Q: This site on SecB, the protein-export protein of Paramagnetospirillum magneticum, sets a strand beside helices and mixes oily side chains with polar and charged ones. How does a nanobody satisfy both kinds of chemistry?

The target is: MTDAQTPSEDLPQLQVNMQYIKDLSFEIPGAPHSFIEMQGKNPEIPIHVDVNVGNVGANAYEVVLHLKIEALLDGKALFILELAYAGVFTLNLPEEQIHPVLLIECPRLLFPFARNIVADMTRDGGLPPLLLQPLDFVELYRARAAEMNAQQGQA

The starting nanobody is: QVQLVETGGGLVQPGGSLRLSCTASGFSIGIYSMNWVRQAPGKGLEWLSRISALGDPTKYADSVKGRFTISRDNAKNTLYLQMNSLQPDDTAVYFCAREKLSLSASPGEFDSWGQGTQVTVSS

Predicted complex (target, then binder):
Amino acid sequence: MTDAQTPSEDLPQLQVNMQYIKDLSFEIPGAPHSFIEMQGKNPEIPIHVDVNVGNVGANAYEVVLHLKIEALLDGKALFILELAYAGVFTLNLPEEQIHPVLLIECPRLLFPFARNIVADMTRDGGLPPLLLQPLDFVELYRARAAEMNAQQGQA
Amino acid sequence: QVQLVETGGGLVQPGGSLRLSCTASGFSIGIYSMNWVRQAPGKGLEWLSRISALGDPTKYADSVKGRFTISRDNAKNTLYLQMNSLQPDDTAVYFCAREKLSLSASPGEFDSWGQGTQVTVSS
Repeated sequence: MTDAQTPSEDLPQLQVNMQYIKDLSFEIPGAPHSFIEMQGKNPEIPIHVDVNVGNVGANAYEVVLHLKIEALLDGKALFILELAYAGVFTLNLPEEQIHPVLLIECPRLLFPFARNIVADMTRDGGLPPLLLQPLDFVELYRARAAEMNAQQGQA
Repeated sequence: QVQLVETGGGLVQPGGSLRLSCTASGFSIGIYSMNWVRQAPGKGLEWLSRISALGDPTKYADSVKGRFTISRDNAKNTLYLQMNSLQPDDTAVYFCAREKLSLSASPGEFDSWGQGTQVTVSS
């Protein structure tokens, strides 16, 4: 028996209660010289993604999409952007759907806003706007689940 | 506010049994993977058992496999550890722990702990 099996006819399965920037930092360590060094070059832009979940109520969750973007040219950081973009969600779903919704659907809903913040920050930083490609949260979730199963098999 | 409170410890003779409880508040226990960990006097932490949030089988340390059983009651928001055939080397403080829920977390990354309950096995 799961205690997540009591949705009401009138309650949405997923409600977005609020969204906010939880944390944002942006640095161009080599400014002003780095702008000259970038001319005519294509830096590497690795993107590190994480999603963290915390409770804020019985059926309410804070989902935080973490993005770390470090643009590199010849191993030197041209800019560093770190964003924690959060939403608070209420779920009225069966227990078996809660994990995939929190780790796939919720960050997918947050991503367009995070993507726009990244583009705005790079543009306002005097750089070409960085427009992130869509992330595959299903694949990220599957990779996490496969890693967890392999580690449990060793206990 | 997330809180875990362990109860059910005490003094028991060798071969005896105890059932530990861990009552959670501030979150639903059914959506987190939960663990039992113990610390014997003068020793480090020893992981004992894990009950998964979804789909995965329960796991036990070799030292307790066959003697201890982890379970939970989501309606009471409570985690249990049934301990049978207790021996003096099972004497320890027993903690329940909640695993962090994230894409990057590995098993054994805990973001909340109880204060512990003492189990003493002595004749």

A: We can compare each mutant with the best design so far. All structures and binding effects are computed predictions, not measurements. Numbering runs sequentially along each chain, without an antibody scheme. Edited residues are always the binder's, and the partners they touch are the target's.

Q: Gly30 grazes target Glu95, Tyr32 hydrogen-bonds to Asn55, and Ala53 grazes His99. How would you describe the impact of Gly30Thr and Tyr32Leu in CDR1, with Ala53Arg in CDR2?

A: Negative, most likely. No reliable pose emerges. Leucine cannot make tyrosine's side-chain hydrogen bond, which may contribute.

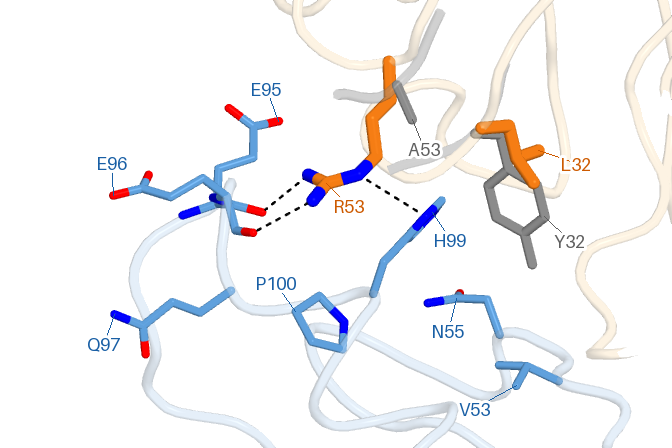
Ala53Arg and Tyr32Leu are shown near target Asn55, Glu95 and His99, with old side chains gray, new ones orange and target residues blue. In every panel, a dashed line is a polar contact in that particular model; the discussion ignores those that don't recur across predictions.

Q: In CDR1, Ile31 rests against target Tyr61 and Ile98, with a backbone hydrogen bond to His99. How would Ile31Gln fare with Tyr32Val, which replaces Asn55's partner?

A: Likely far worse than the starting design. The placement is uncertain, but polar glutamine may suit that oily patch poorly, and valine has no hydroxyl to offer.

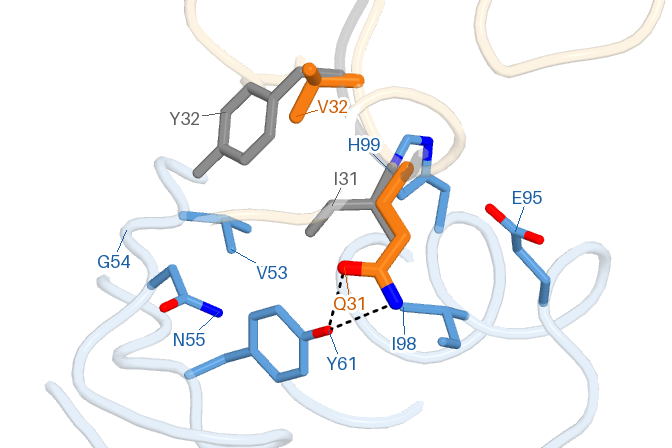
Ile31Gln and Tyr32Val appear with target Asn55, Tyr61 and Ile98.

Q: CDR2's Asp56 skims target Asn149 and Gln152. In CDR3, Ser102 meets Asn52 and has a backbone hydrogen bond to Arg144, while Pro107 lies against Met148 and Gln151. Do Asp56Phe, Ser102Gly and Pro107Ser compromise recognition?

A: Yes, predicted recognition suffers greatly, with no dependable pose. Adding glycine while removing proline may loosen CDR3.

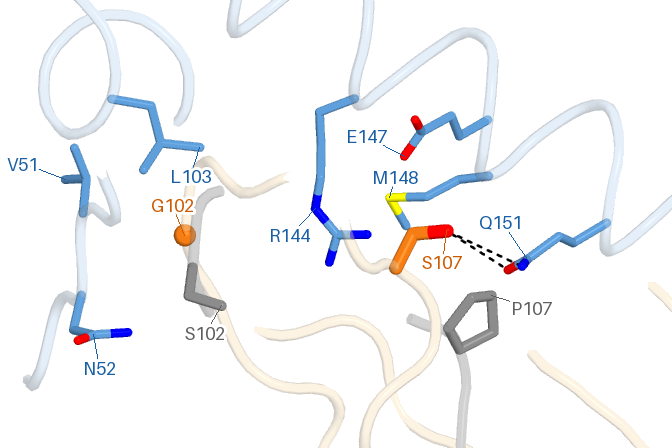
Ser102Gly and Pro107Ser appear with target Asn52, Arg144 and Met148.

Q: CDR2's Lys59 leans on target Gln152, and CDR3's Glu99 brushes Met148. What is the impact of Lys59Asn with Glu99Phe?

A: Strongly negative, most likely. The new contacts are unresolved, but asparagine may fall short of Gln152, or phenylalanine may disturb the loop.

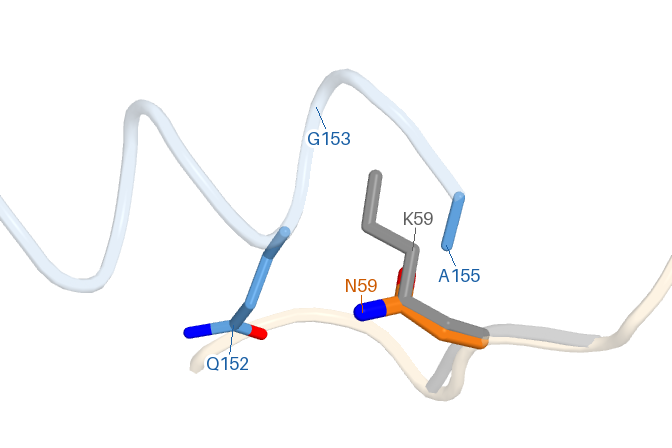
Lys59Asn is laid onto the earlier pose beside target Gln152, Gly153 and Ala155.

Q: CDR2's Arg50 and CDR3's Ser106 both graze target Met148, and the serine also grazes Gln151. How would Arg50Thr with Ser106Gln fare?

A: Likely on par, so neither is kept. Neither new residue holds a steady contact, suggesting that the old ones contribute little here.

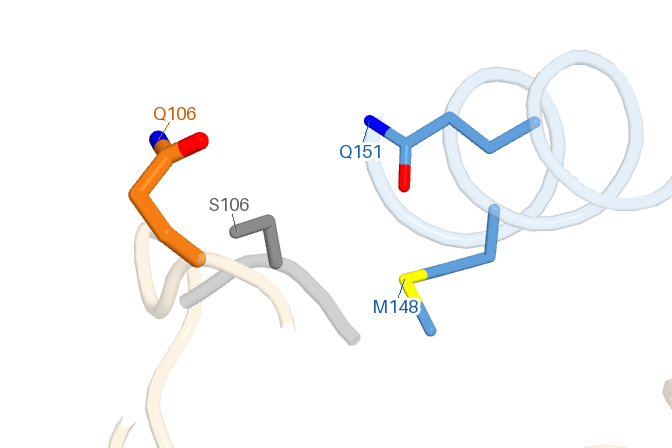
Ser106Gln appears with target Met148 and Gln151.

Q: Ile31 sits on target Tyr61 and Ile98. In CDR3, Leu101 pairs backbones with Val53 and nestles against it and His99, while Ala105 skims Met148. Do Ile31Ser, Leu101Thr and Ala105Tyr compromise recognition?

A: Yes, severely in the prediction, which cannot place the binder reliably. Making two hydrophobic contact residues smaller and polar is a plausible cause, though tyrosine's bulk could also matter.

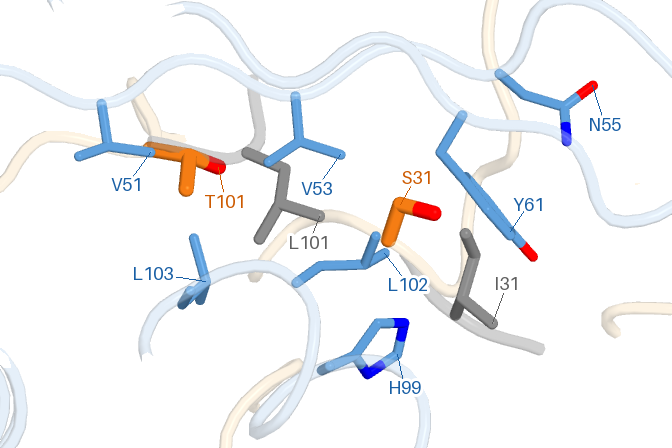
Leu101Thr and Ile31Ser appear with target Val53, Tyr61 and His99.

Q: CDR1's Ser28 has no regular partner, and Asp56 only brushes target Asn149 and Gln152. What effect do Ser28Ala and Asp56Asn have?

A: Negligible, most likely, so the starting design stays. Ala28 gains a backbone hydrogen bond to Asn55 without evident benefit, and Asn56 has no lasting contact.

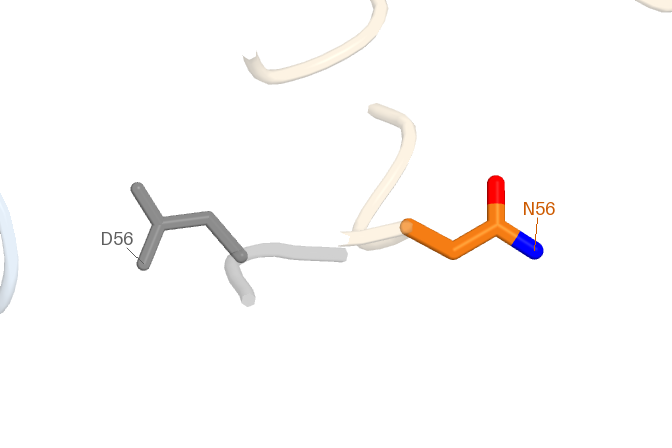
Asp56Asn is shown with the old binder laid onto the new pose and no target residue close enough to draw.

Q: CDR2's Leu54 rests on target His99, and Pro107 on Met148 and Gln151. Were the binder to carry Leu54Tyr and Pro107Met, how would it compare?

A: Likely about level, and neither is carried forward. Tyr54 lies against His99 and hydrogen-bonds to it. Met107 meets Gln151 and Gln152, with a backbone hydrogen bond to the former. The exchanges seem to balance.

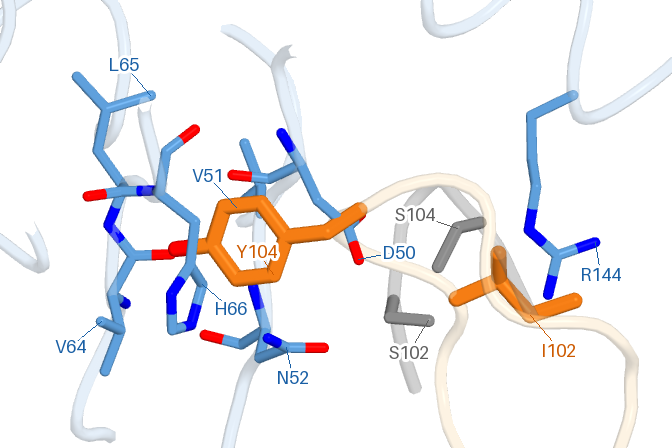
Ser102Ile and Ser104Tyr are laid onto the earlier pose near target Asp50, Asn52 and Arg144.

Q: That pair of edits is preceded by another mutant of the starting design. Asp56 skims target Asn149 and Gln152, Ser102 contacts Asn52 and Arg144, and CDR3's Ser104 hydrogen-bonds to Asp50 through backbone and side chain. Do Asp56Thr, Ser102Ile and Ser104Tyr compromise recognition?

A: Yes, a large loss is predicted, with no trustworthy pose. Isoleucine at 102 or an aromatic ring at 104 may crowd the loop against the target's strand.

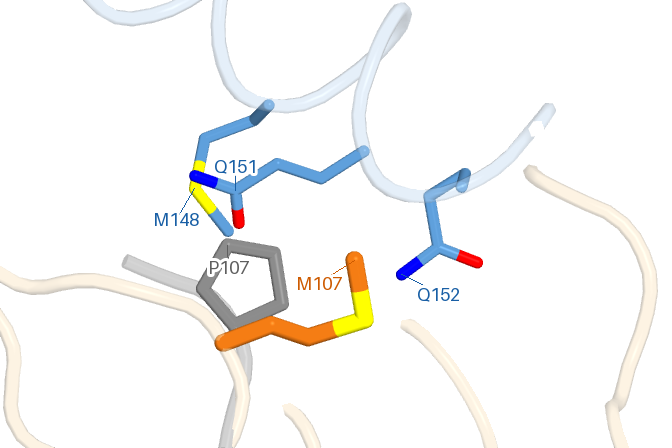
Pro107Met appears with target Met148, Gln151 and Gln152.

Q: Gly30 lightly touches target Glu95, and Tyr32 bonds to Asn55. How would you describe the impact of Gly30Leu with Tyr32Arg?

A: Very negative, most likely, and the binding geometry is unclear. Arginine can donate hydrogen bonds, so tyrosine's shape may matter too, or CDR1 may need glycine's flexibility.

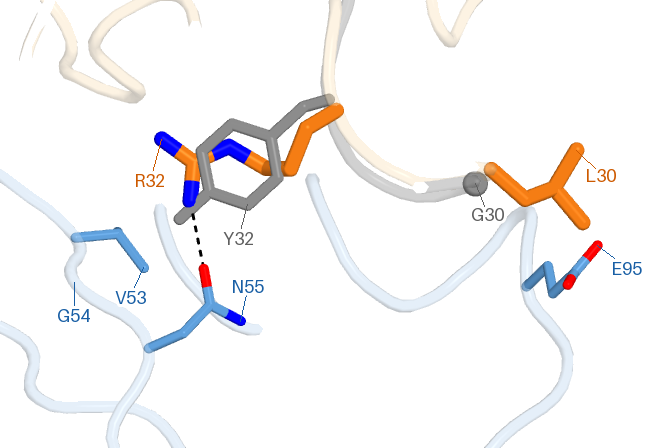
Tyr32Arg and Gly30Leu appear with target Asn55 and Glu95.

Q: Glu99 and Ala105 each graze target Met148. How would Glu99Arg with Ala105Ser fare?

A: Likely far worse, without a settled pose. Such faint contacts do not explain the loss, though reversing a charge might disrupt CDR3.

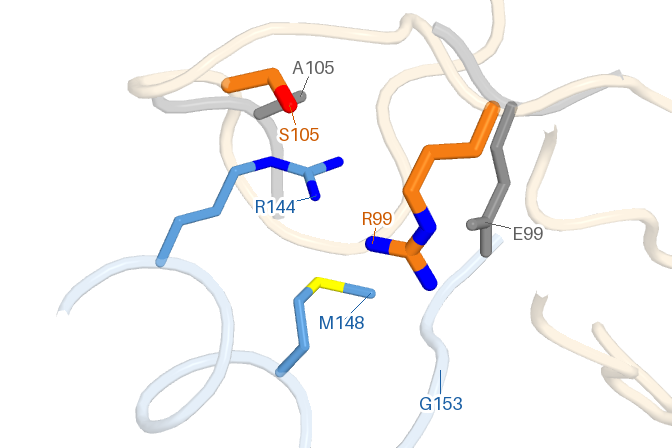
Ala105Ser and Glu99Arg appear with target Arg144, Met148 and Gly153.

Q: At those same positions beside target Met148, do Glu99Asp and Ala105Ser compromise recognition?

A: Yes, recognition is expected to weaken, and the pose is again uncertain. Keeping the negative charge appears less harmful than reversing it, but either edit could cause the remaining loss.

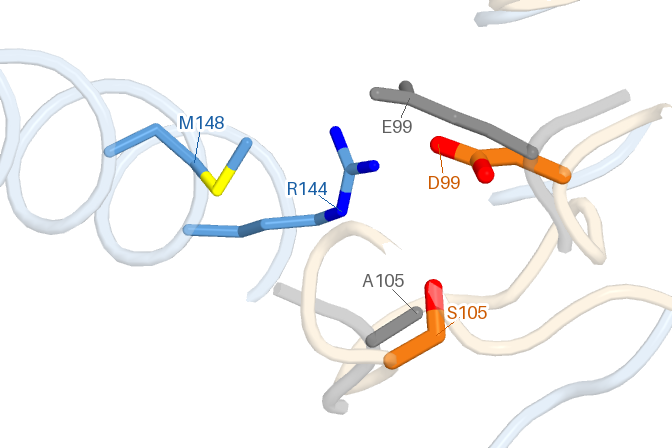
Ala105Ser and Glu99Asp appear with target Arg144 and Met148.

Q: CDR2's Ser52 has no steady partner, while Ser104 hydrogen-bonds to target Asp50. What is the impact of Ser52Leu with Ser104Ile?

A: Strongly positive, most likely, making this the best design so far. Leu52 reaches Met148, and Ile104 lies against Asp50, keeping the backbone hydrogen bond while giving up the side-chain one. Binder Leu103 gains target Phe137, and binder Ala105 takes over from Pro107 against Met148. Burying more nonpolar surface probably helps, though neither edit can be credited alone.

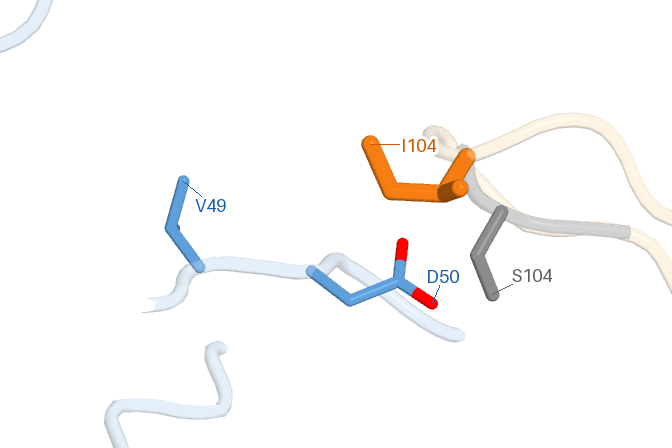
Ser104Ile appears with target Val49 and Asp50.

Q: In that design, CDR2's Gly55 and Asp56 lack stable contacts, and Ala105 meets target Glu147 and Met148. How would adding Gly55Asp, Asp56Asn and Ala105Leu fare?

A: Likely better, and all three are kept. Leu105 spans Arg144, Glu147 and Met148, while Asp55 and Asn56 find no steady partner. Some contacts lapse, including binder Leu103 with target Phe137 and binder Pro107 with Gln151. Leucine may cover the carbon-rich stretches of those helix side chains better, but its effect is not isolated.

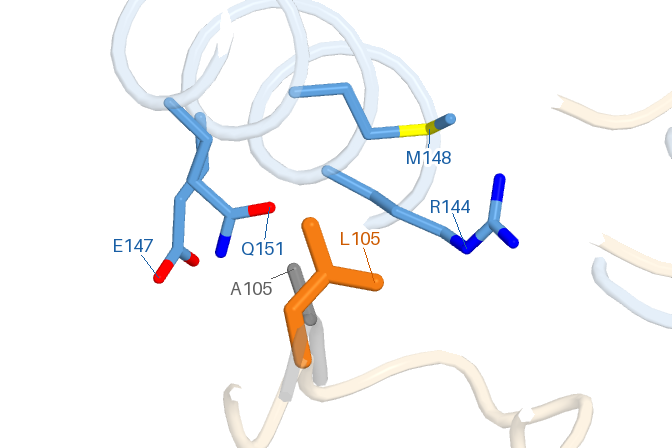
Ala105Leu appears with target Arg144, Glu147 and Met148.

Q: Tyr32 now both rests on and hydrogen-bonds to target Asn55, and Leu54 lies against Glu95. Do Tyr32Leu and Leu54Ile compromise recognition?

A: Yes, predicted recognition falls sharply, with no reliable placement, so both are dropped. Every mutant replacing Tyr32 loses ground, which implicates it, although another edit always accompanies it.

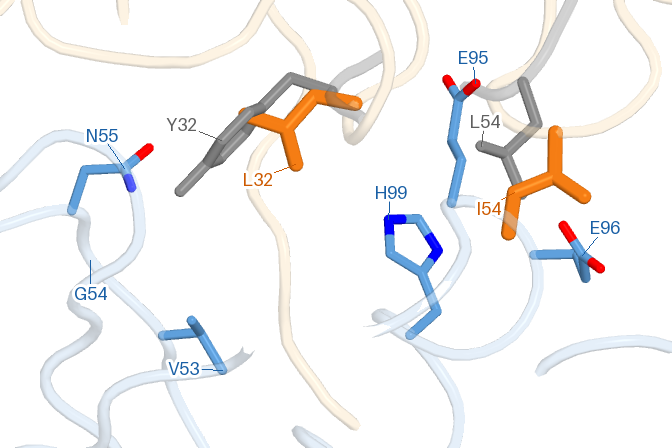
Leu54Ile and Tyr32Leu appear with target Asn55, Glu95 and His99.

Q: In CDR1, Gly26 skims target Asn55 and Gly57, and Ser33 has no consistent contact. What effect do Gly26Gln and Ser33Asn have?

A: Positive, most likely, and both are kept. Gln26 brushes Asn55, Gly57 and Ala58, Asn33 grazes Met148, and binder Ser28 gains a hydrogen bond to target Glu95. The direct contacts explain little, so a shift in CDR1 may be responsible.

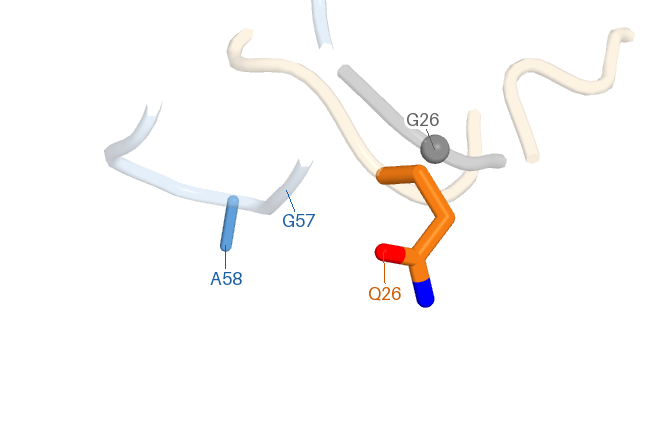
Gly26Gln appears with target Gly57 and Ala58.

Q: Leu101 still pairs with target Val53 and touches His99, while Ser102 contacts Asn52 and Arg144. How would Leu101Asp with Ser102Ile fare?

A: Likely far worse than the best design so far, with no credible pose. Burying a charge beside Val53 is probably costly, and isoleucine may crowd the strand.

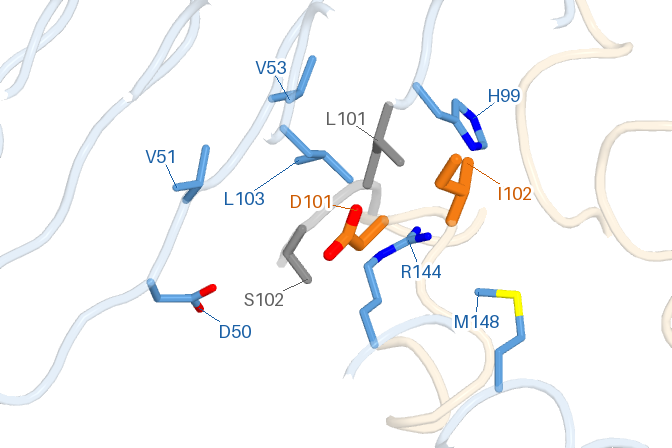
Ser102Ile and Leu101Asp are laid onto the earlier pose near target Val53, His99 and Arg144.

Q: Which design comes out best overall?

A: The one carrying Gly26Gln, Ser33Asn, Ser52Leu, Gly55Asp, Asp56Asn, Ser104Ile and Ala105Leu. It is predicted to bind far better than the start, with a confidently modelled interface.

Its sequence is: QVQLVETGGGLVQPGGSLRLSCTASQFSIGIYNMNWVRQAPGKGLEWLSRILALDNPTKYADSVKGRFTISRDNAKNTLYLQMNSLQPDDTAVYFCAREKLSLILSPGEFDSWGQGTQVTVSS

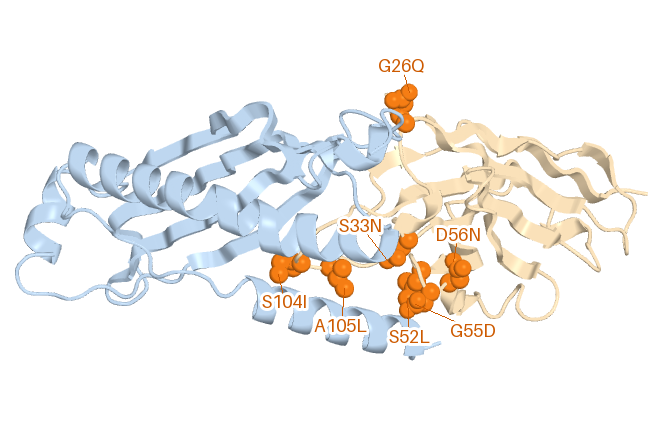
The whole final complex shows the target in pale blue, the binder in pale orange and side chains that differ from the start as orange spheres.

Q: What does this target want from a binder?

A: The predictions favor a CDR3 running along the target's strand, with binder Leu101 and Leu103 pairing backbones with target Val53 and Val51 and reaching His99 and Leu140. Around that core they favor aliphatic side chains: Ile104 against target Asp50, and Leu52 and Leu105 on the helix bearing Met148. They also favor retaining small Ser102 beside target Asn52, hydrophobic Ile31 on Tyr61 and Ile98, and Tyr32's hydrogen bond to Asn55.

They argue against polar replacements at binder positions 31 and 101, and against exchanging Tyr32, Glu99 or Ser102. Because the edits come in groups, each preference for a single position remains an inference.